The target is a DUF4406 domain-containing protein.

Target sequence: MIIYLSGPITGYPDGNRPAFAAAAARLSHDGHTVINPHDLFQEDERLLRWEDYMRVDLAALLTCDQVQLLPGWDASRGARLEKYVAEQLGMPVVEDTGAA

Starting minibinder sequence: SADEQLDIHVMILDVMLEQVKGSPKFPQYKKVFDEGVAEMKEAVKKLIAAGDDEGALAILEEFFGSFIQVMHEVKAQ

This is the structural model for those sequences.
């Protein structure tokens, strides 16, 4: 499957990259292709608005078979929007209960 | 606000339309999209101006759900 990782970035240390990387590693080990939103942006895109980031993230999400929600997603505006879009598309949404 | 929700939903719909950009029928999809969004925006803004934010949001959500479903079916082919 192609799985989109959705989770909190803003306000987390290092943009929560360790949690995204851990989830990506687990899913890749199981043979899935993982879309990690941290891989979608280049260094020079730091001045983009939230809407500009969301456009890129949503475009990648739409290419996926499933969304996996990382811990803390429910307090993240971006992750809640991604969950909403996936649900409207009938795309499976799975909650990740923790890091491993 | 109803204005912010309109802007967010239009952004999402625009992203979805781009997913079918490679289709030979894309000019046709684009035309239907632009016309439908323009009509929805006018209706929503008219209701906002009349102070009927609940009505405006109801139209927005109904259009959004219908259009997402259509685009999902087009993409799945």
């Amino acid at each position: 499957m192609i799985i989109y990782l959705s989770g909190p970035i803003t306000g987390y240390p290092d943009g929560n990259r360790p949690a995204f990387a851990a989830a990506a590693a687990r899913l890749s080990h199981d043979g899935h292709t993982v879309i990690n939103p941290h891989d979608l942006f280049q260094e020079d895109e730091r001045l983009l608005r939230w809407e500009d980031y969301m456009r890129v993230d949503l475009a990648a999400l739409l290419t996926c078979d499933q969304v996996q929600l990382l811990p803390g997603w429910d307090a993240s505006r971006g992750a809640r929007l991604e969950k909403y879009v996936a649900e409207q598309l009938g795309m499976p949404v799975v909650e990740d209960t923790g890091a491993a | 606000s109803a204005d912010e929700q309109l802007d967010i939903h239009v952004m999402i719909l625009d992203v979805m339309l781009e997913q079918v950009k490679g289709s030979p029928k894309f000019p046709q999809y684009k035309k239907v999209f632009d016309e439908g969004v323009a009509e929805m925006k006018e209706a929503v803004k008219k209701l906002i101006a009349a102070g009927d934010d609940e009505g405006a949001l109801a139209i927005l959500e109904e259009f959004f759900g219908s259009f997402i479903q259509v685009m999902h079916e087009v993409k799945a082919q």

All structures and binding effects described here are predicted by computation, not measured in a laboratory.

The first mutant changes the binder's Ile8 to Ser, His9 to Asp and Lys75 to Leu, and is computed to be strongly unfavorable. In the starting design, Ile8 on helix 1 rests against the target's Leu81, His9 grazes its Tyr84, and Lys75 on helix 3 hydrogen bonds to its backbone at Leu62. The mutant cannot be placed reliably on the target. Trading isoleucine for small, polar serine may cost hydrophobic contact, and leucine cannot make the lysine's hydrogen bond, but the effects cannot be separated. The starting sequence remains the working design.

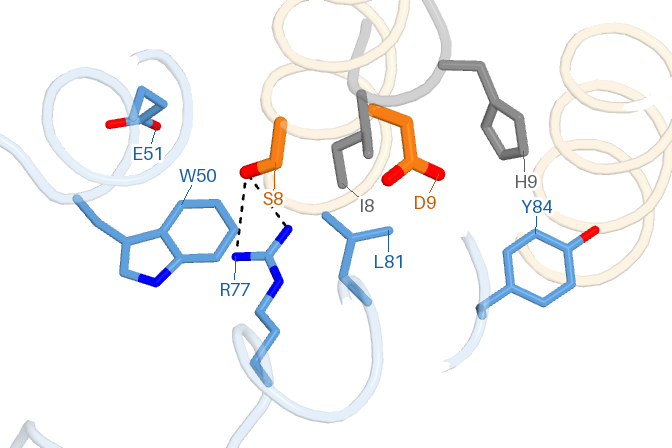
Ile8 to Ser and His9 to Asp, with old side chains in gray, new ones in orange, and target Trp50, Glu51, Arg77, Leu81 and Tyr84 in blue. Throughout, dashed lines are the polar contacts of just the one model drawn; some don't hold up in repeat predictions, and the text doesn't count them.

Changing Phe64 to Leu, on binder helix 3, is computed to be strongly favorable. Both side chains lie against the target's Tyr84 and Gln88, but new contacts appear elsewhere: binder Ile8 reaches target Trp50, and binder Glu61 hydrogen bonds to target Gln88. Leucine is still hydrophobic but less bulky than the aromatic ring, which may let the binder settle more closely. Leu64 enters the working design.

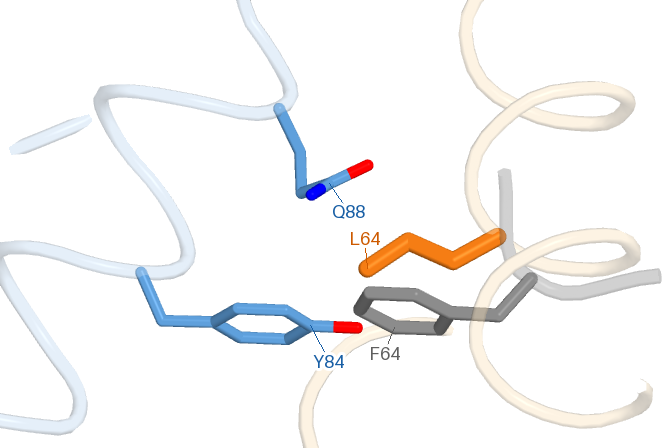
Phe64 to Leu beside target Tyr84 and Gln88.

The next mutant combines Glu4 to Gln, Asp7 to His and Val15 to Tyr, all on helix 1, and the computed effect is highly unfavorable. Glu4 and Asp7 have no persistent partner, whereas Val15 nestles among the target's Arg55, Leu58 and Ala59. No dependable complex is predicted for the mutant. A likely cause is that tyrosine's ring overfills a space suited to valine.

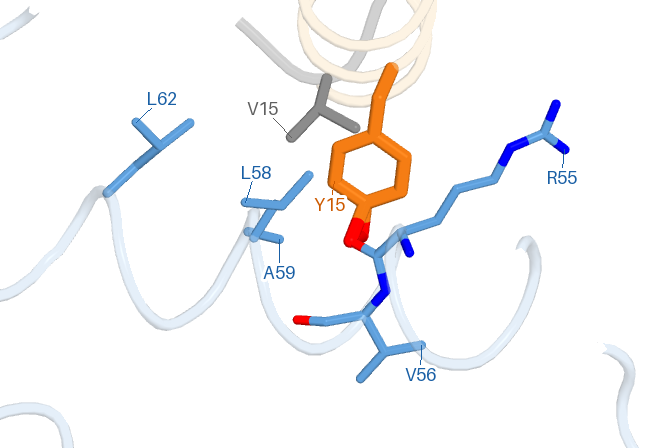
Val15 to Tyr among target Arg55, Val56, Leu58, Ala59 and Leu62.

Together, Asp14 to Leu, Glu61 to Lys and Leu64 to Val are computed to be very unfavorable. In the working design, Asp14 forms a salt bridge with target Arg55, Glu61 hydrogen bonds to target Gln88, and Leu64 touches target Tyr84 and Gln88. The mutant's placement is uncertain. It removes the salt bridge's negative charge, reverses another charge and shortens a hydrophobic side chain, and any of these could contribute.

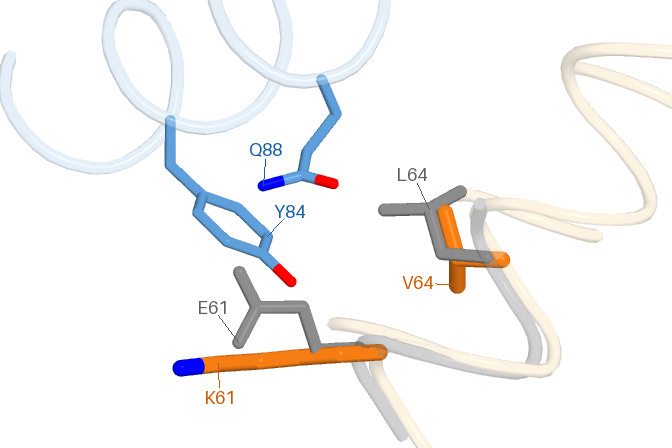
Glu61 to Lys and Leu64 to Val, overlaid on the working design's pose near target Tyr84 and Gln88.

A mutant carrying Met16 to Phe, Glu61 to Pro and Val70 to Gln is computed to be favorable. Phe16 covers the target's Leu62 and Leu89, as methionine does. Pro61 gives up the hydrogen bond to target Gln88 and instead lies against target Tyr84, while position 70 makes no lasting contact in either form. Proline rings often pair well with aromatic side chains, which may help here, although no single change can be credited. All three are carried forward.

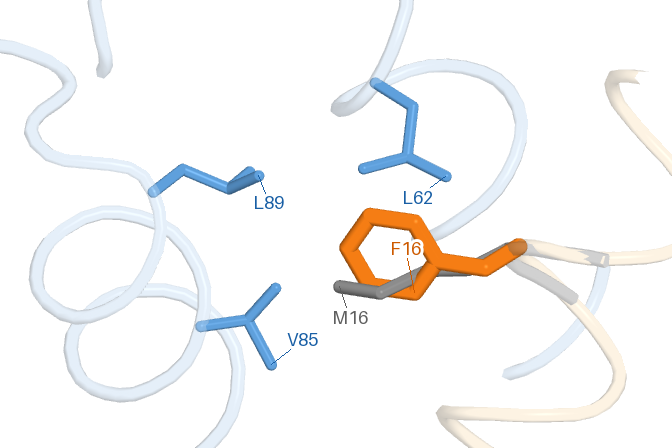
Met16 to Phe with target Leu62, Val85 and Leu89.

For Phe16 to Ile, Glu62 to Pro and His72 to Arg, the computed result is favorable. Ile16 keeps the contact with target Leu62 but no longer reaches Leu89. On helix 3, Arg72 donates a hydrogen bond to the backbone of that same Leu89, whereas the shorter histidine has no stable partner. Binder position 62 has no steady contact before or after. Arginine's reach is a plausible source of the gain, though it is not tested alone. The working design takes all three changes.

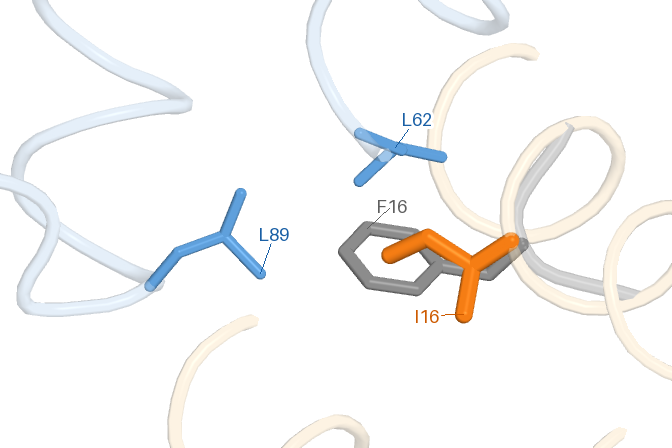
Phe16 to Ile next to target Leu62 and Leu89.

On its own, Pro61 to Val is computed to be strongly unfavorable. Valine still touches target Tyr84. Elsewhere, binder Arg72 comes to rest against target Leu89, while binder Ile16 loses its contact with target Leu62. Simply touching the tyrosine therefore seems insufficient. Proline's ring shape or constrained backbone may help set how both helices meet the target.

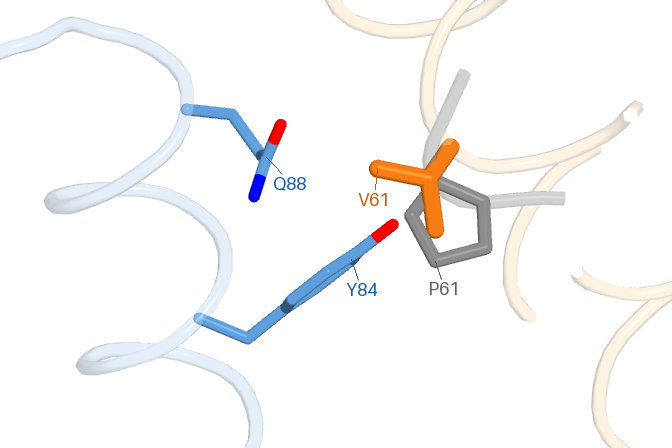
Pro61 to Val near target Tyr84 and Gln88.

The combination of Met11 to Tyr, Ile16 to Glu and Arg72 to Met is computed to be markedly unfavorable. The binder's flexible Met11 lies across target Glu51, Met54 and Arg55, where a rigid ring may fit poorly. Glu16 would bring a charge toward the target's nonpolar Leu62, and Met72 cannot donate arginine's hydrogen bond. These explanations remain inferences, since the mutant has no well-defined bound position.

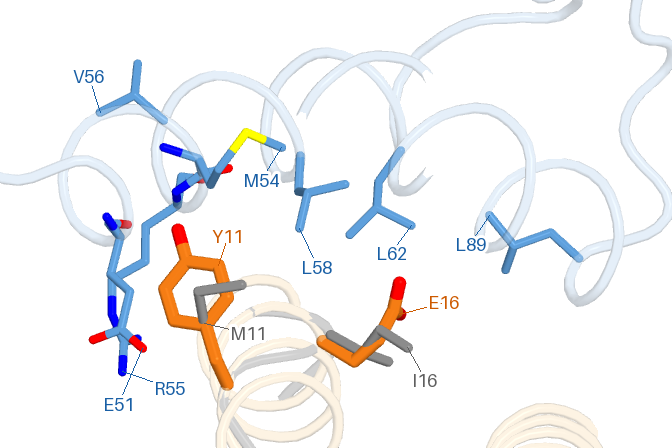
Met11 to Tyr and Ile16 to Glu, overlaid on the working design's pose with target residues including Glu51, Met54, Arg55, Leu62 and Leu89.

When Ile8 to Tyr, Asp14 to Glu and Arg72 to Trp are made together, the outcome is computed to be very unfavorable. Tyr8 stays against target Trp50 but exchanges Leu81 for contact and a hydrogen bond with Arg77. Glu14 preserves the salt bridge to target Arg55, while Trp72 loses the bond to the target backbone and finds no replacement. The new hydrogen bond apparently does not make up for what is lost at positions 8 and 72.

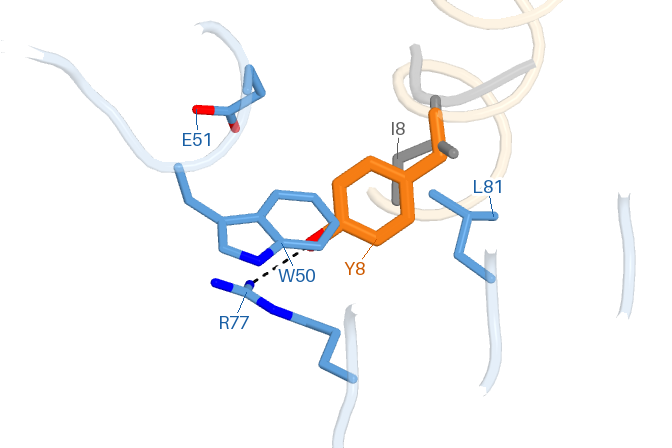
Ile8 to Tyr among target Trp50, Glu51, Arg77 and Leu81.

Another mutant introduces Ile8 to Trp, His9 to Tyr and Val15 to Ile, with a strongly unfavorable computed effect. In the working design, Ile8 sits against target Trp50 and Leu81, His9 both touches and hydrogen bonds to target Tyr84, and Val15 fills the space by target Leu58 and Ala59. No reliable complex emerges for the mutant. Every change enlarges a side chain on the contact face of helix 1, so crowding is a reasonable explanation.

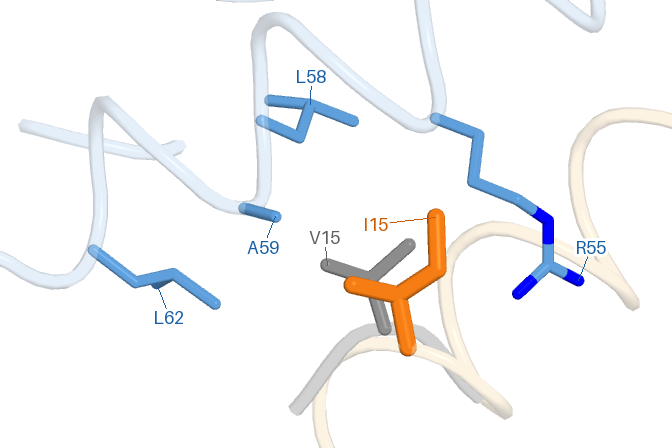
Val15 to Ile with target Arg55, Leu58, Ala59 and Leu62.

Asp14 to Gln, Ile16 to Tyr and Gln19 to Tyr are jointly computed to be highly unfavorable. Neutral Gln14 hydrogen bonds to target Arg55 in place of the salt bridge, and position 16 shifts from target Leu62 to Leu89. Tyr19 keeps glutamine's contact with target Leu62 and adds a hydrogen bond to its backbone. The lost charge pairing, or the difficulty of fitting two large rings, may outweigh that addition.

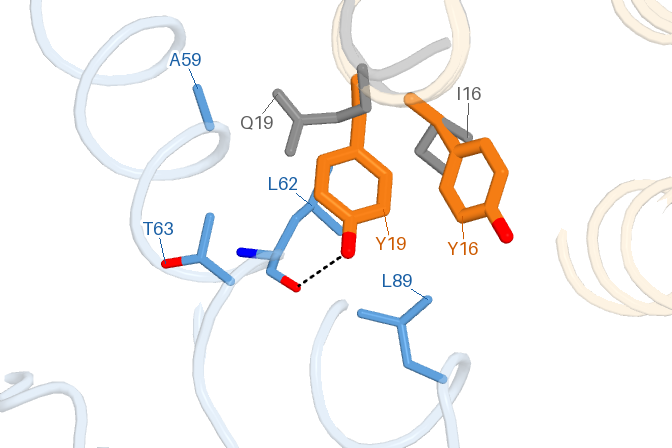
Gln19 to Tyr and Ile16 to Tyr beside target Ala59, Leu62, Thr63 and Leu89.

With Met11 to Phe, Val15 to Gln and Ile68 to Ser, the mutant is computed to be strongly unfavorable, and its position on the target is unresolved. Binder Ile68 normally leans on target Gln88 and Leu89, and Val15 on target Arg55, Leu58 and Ala59. Polar replacements would probably cover these surfaces poorly. Phenylalanine may also be less able than methionine to mold itself around target Met54.

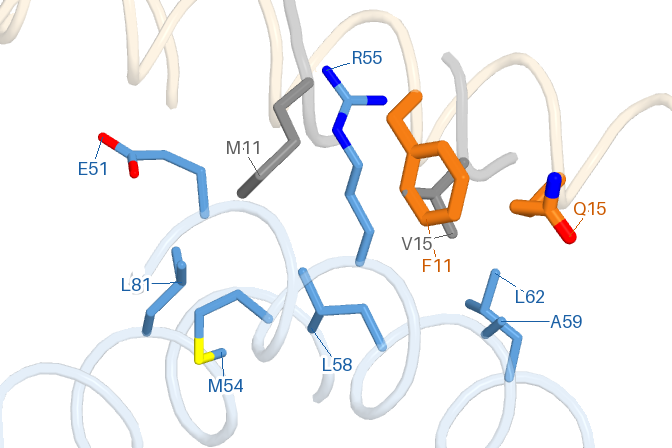
Met11 to Phe and Val15 to Gln with target residues including Glu51, Met54, Arg55, Leu58 and Ala59.

Changing Phe26 to Tyr, Pro61 to Glu and Gln70 to Ile is computed to be very unfavorable. Neither position 26, on helix 2, nor position 70 engages the target steadily in either design. Glu61 touches target Tyr84 and Gln88 and recovers its hydrogen bond to the latter, yet binder Ile16 loses target Leu62. The same loss accompanies valine at 61, which supports the inference that proline helps seat the binder as a whole.

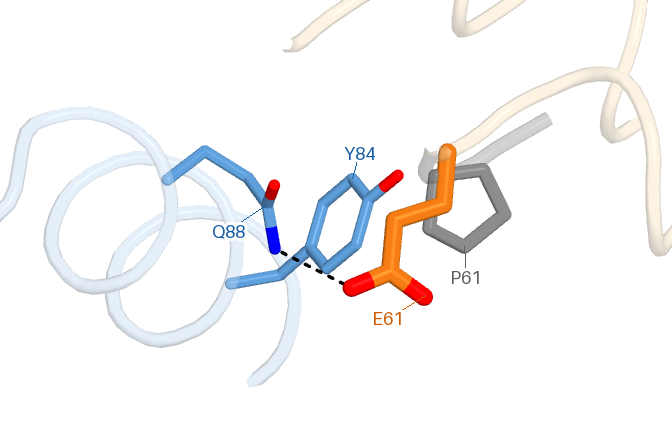
Pro61 to Glu next to target Tyr84 and Gln88.

The computed effect of His9 to Phe, Val15 to Ile and Gln19 to Lys is sharply unfavorable. No trustworthy bound arrangement is found, so the old contacts are the only guide. Phenylalanine cannot reproduce histidine's hydrogen bond to target Tyr84, isoleucine adds bulk near target Leu58 and Ala59, and lysine brings a charge beside target Leu62. Their individual costs are unknown.

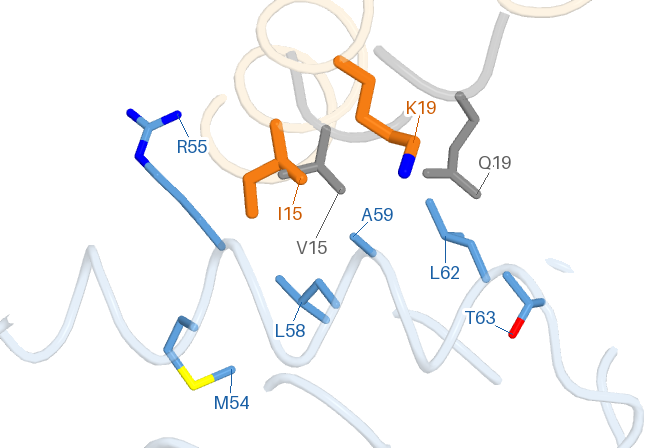
Val15 to Ile and Gln19 to Lys near target Met54, Arg55, Leu58, Ala59, Leu62 and Thr63.

A mutant with Asp3 to Glu, Asp14 to Glu and Ser66 to Asp is computed to be roughly neutral. Positions 3 and 66 have no consistent target contact before or after, and Glu14 maintains the salt bridge with target Arg55. Either acidic side chain thus appears acceptable, suggesting that Glu14 is not the main problem in the earlier mutant with Tyr8 and Trp72. The working design is unchanged.

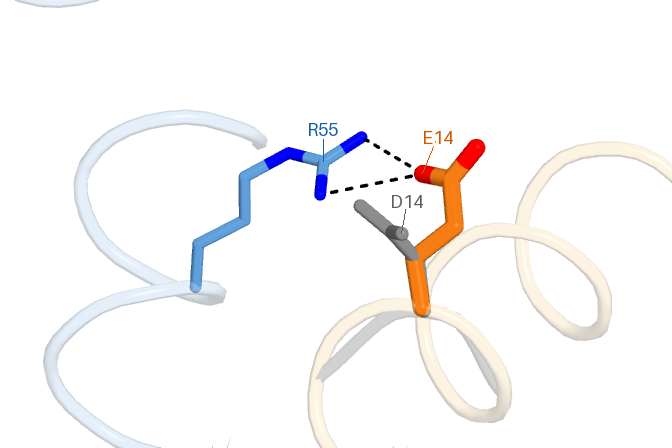
Asp14 to Glu beside target Arg55.

The single change Gln19 to Trp is computed to be strongly unfavorable. Tryptophan touches target Leu62 just as glutamine does, and binder Ile12 even gains a contact with target Leu81. The contacts do not explain this result, but it shows that a larger hydrophobic side chain beside a leucine need not improve predicted binding.

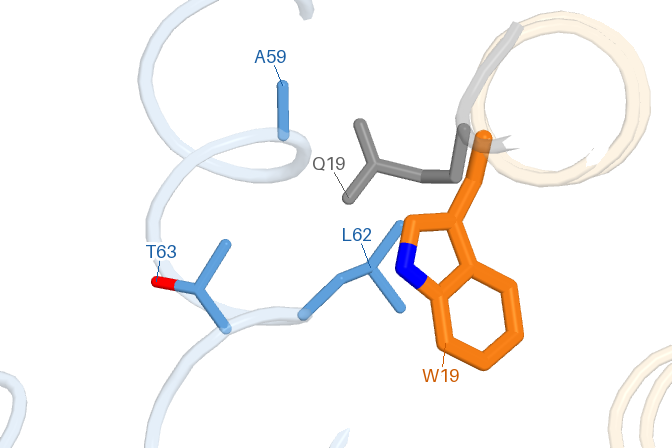
Gln19 to Trp with target Ala59, Leu62 and Thr63.

On helix 3, Leu60 to Trp, Leu64 to Glu and Arg72 to Gln are computed to be highly unfavorable in combination. In the working design, Leu60 only brushes target Tyr84, Leu64 sits against Tyr84 and Gln88, and Arg72 bonds to the target backbone at Leu89. The mutant cannot be positioned with confidence. Burying a charge at 64 is a plausible penalty, though tryptophan's bulk and glutamine's shorter reach may also matter.

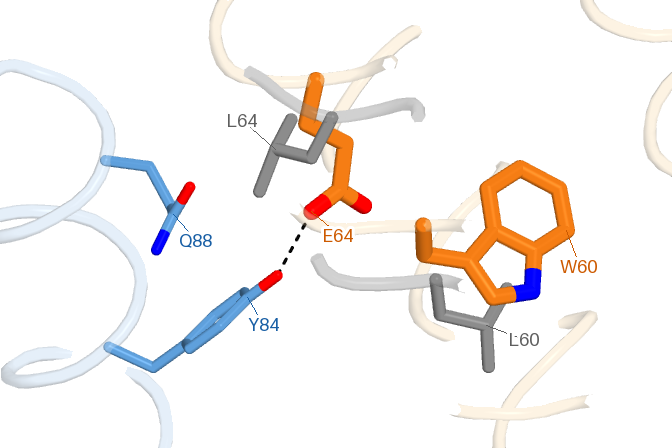
Leu64 to Glu and Leu60 to Trp near target Tyr84 and Gln88.

Combining Asp14 to Trp, Val15 to Leu and Pro61 to Ile is computed to be very unfavorable, and yields no convincing complex. The changes remove the charge that pairs with target Arg55, enlarge the side chain facing target Leu58 and Ala59, and replace the proline on target Tyr84. Each could plausibly contribute.

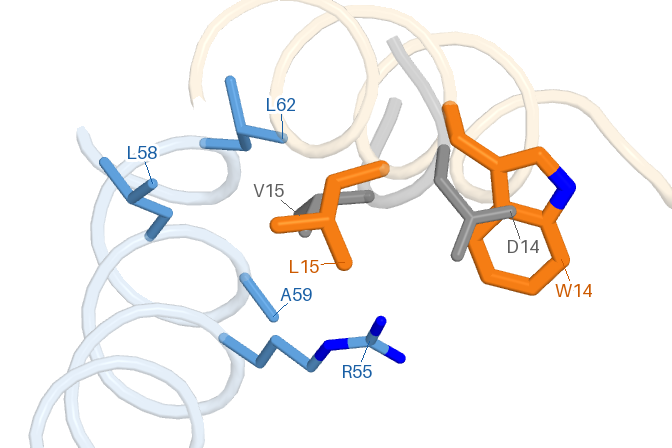
Val15 to Leu and Asp14 to Trp among target Arg55, Leu58, Ala59 and Leu62.

The best design overall is the working design, which differs from the start by Met16 to Ile, Glu61 to Pro, Glu62 to Pro, Phe64 to Leu, Val70 to Gln and His72 to Arg. Together these changes are computed to be strongly favorable, and the interface is predicted with confidence.

Final sequence: SADEQLDIHVMILDVILEQVKGSPKFPQYKKVFDEGVAEMKEAVKKLIAAGDDEGALAILPPFLGSFIQQMREVKAQ

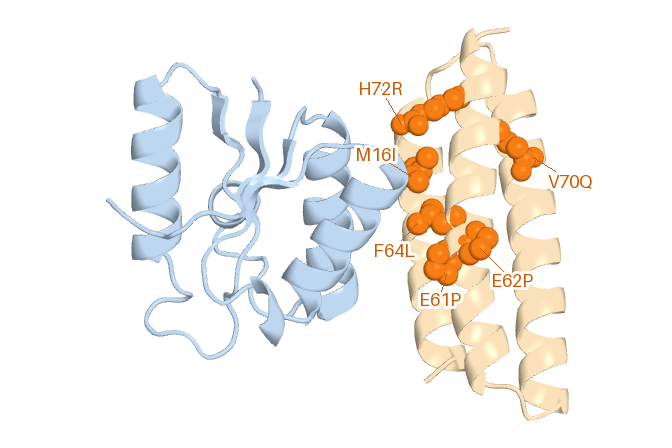
The whole final complex, with the target in pale blue, the binder in pale orange, and side chains that differ from the start as orange spheres.

Against this target, the predictions favor a binder that presents moderately sized, mostly nonpolar side chains on two helices. On helix 1, Ile8 meets target Trp50 and Leu81, Met11 spans target Glu51, Met54 and Arg55, and Ile12 covers target Val85. Compact Val15 fits by target Leu58 and Ala59, while Ile16 and Gln19 share target Leu62. On helix 3, Pro61, Leu64 and Ile68 cover the target's Tyr84, Gln88 and Leu89. The favored polar contacts come from an aspartate or glutamate at 14 for target Arg55, His9 for target Tyr84, and Arg72 for the target backbone at Leu89.

The clearest predicted preferences rest on single changes: leucine over phenylalanine at 64, proline over valine at 61, and glutamine over tryptophan at 19. The combined mutants argue more tentatively against enlarging Val15, placing aromatic rings at 8 or 11, removing the negative charge at 14, or introducing one at 16 or 64. Overall, the predictions favor preserving the fit of both helices over adding bulk or an extra hydrogen bond.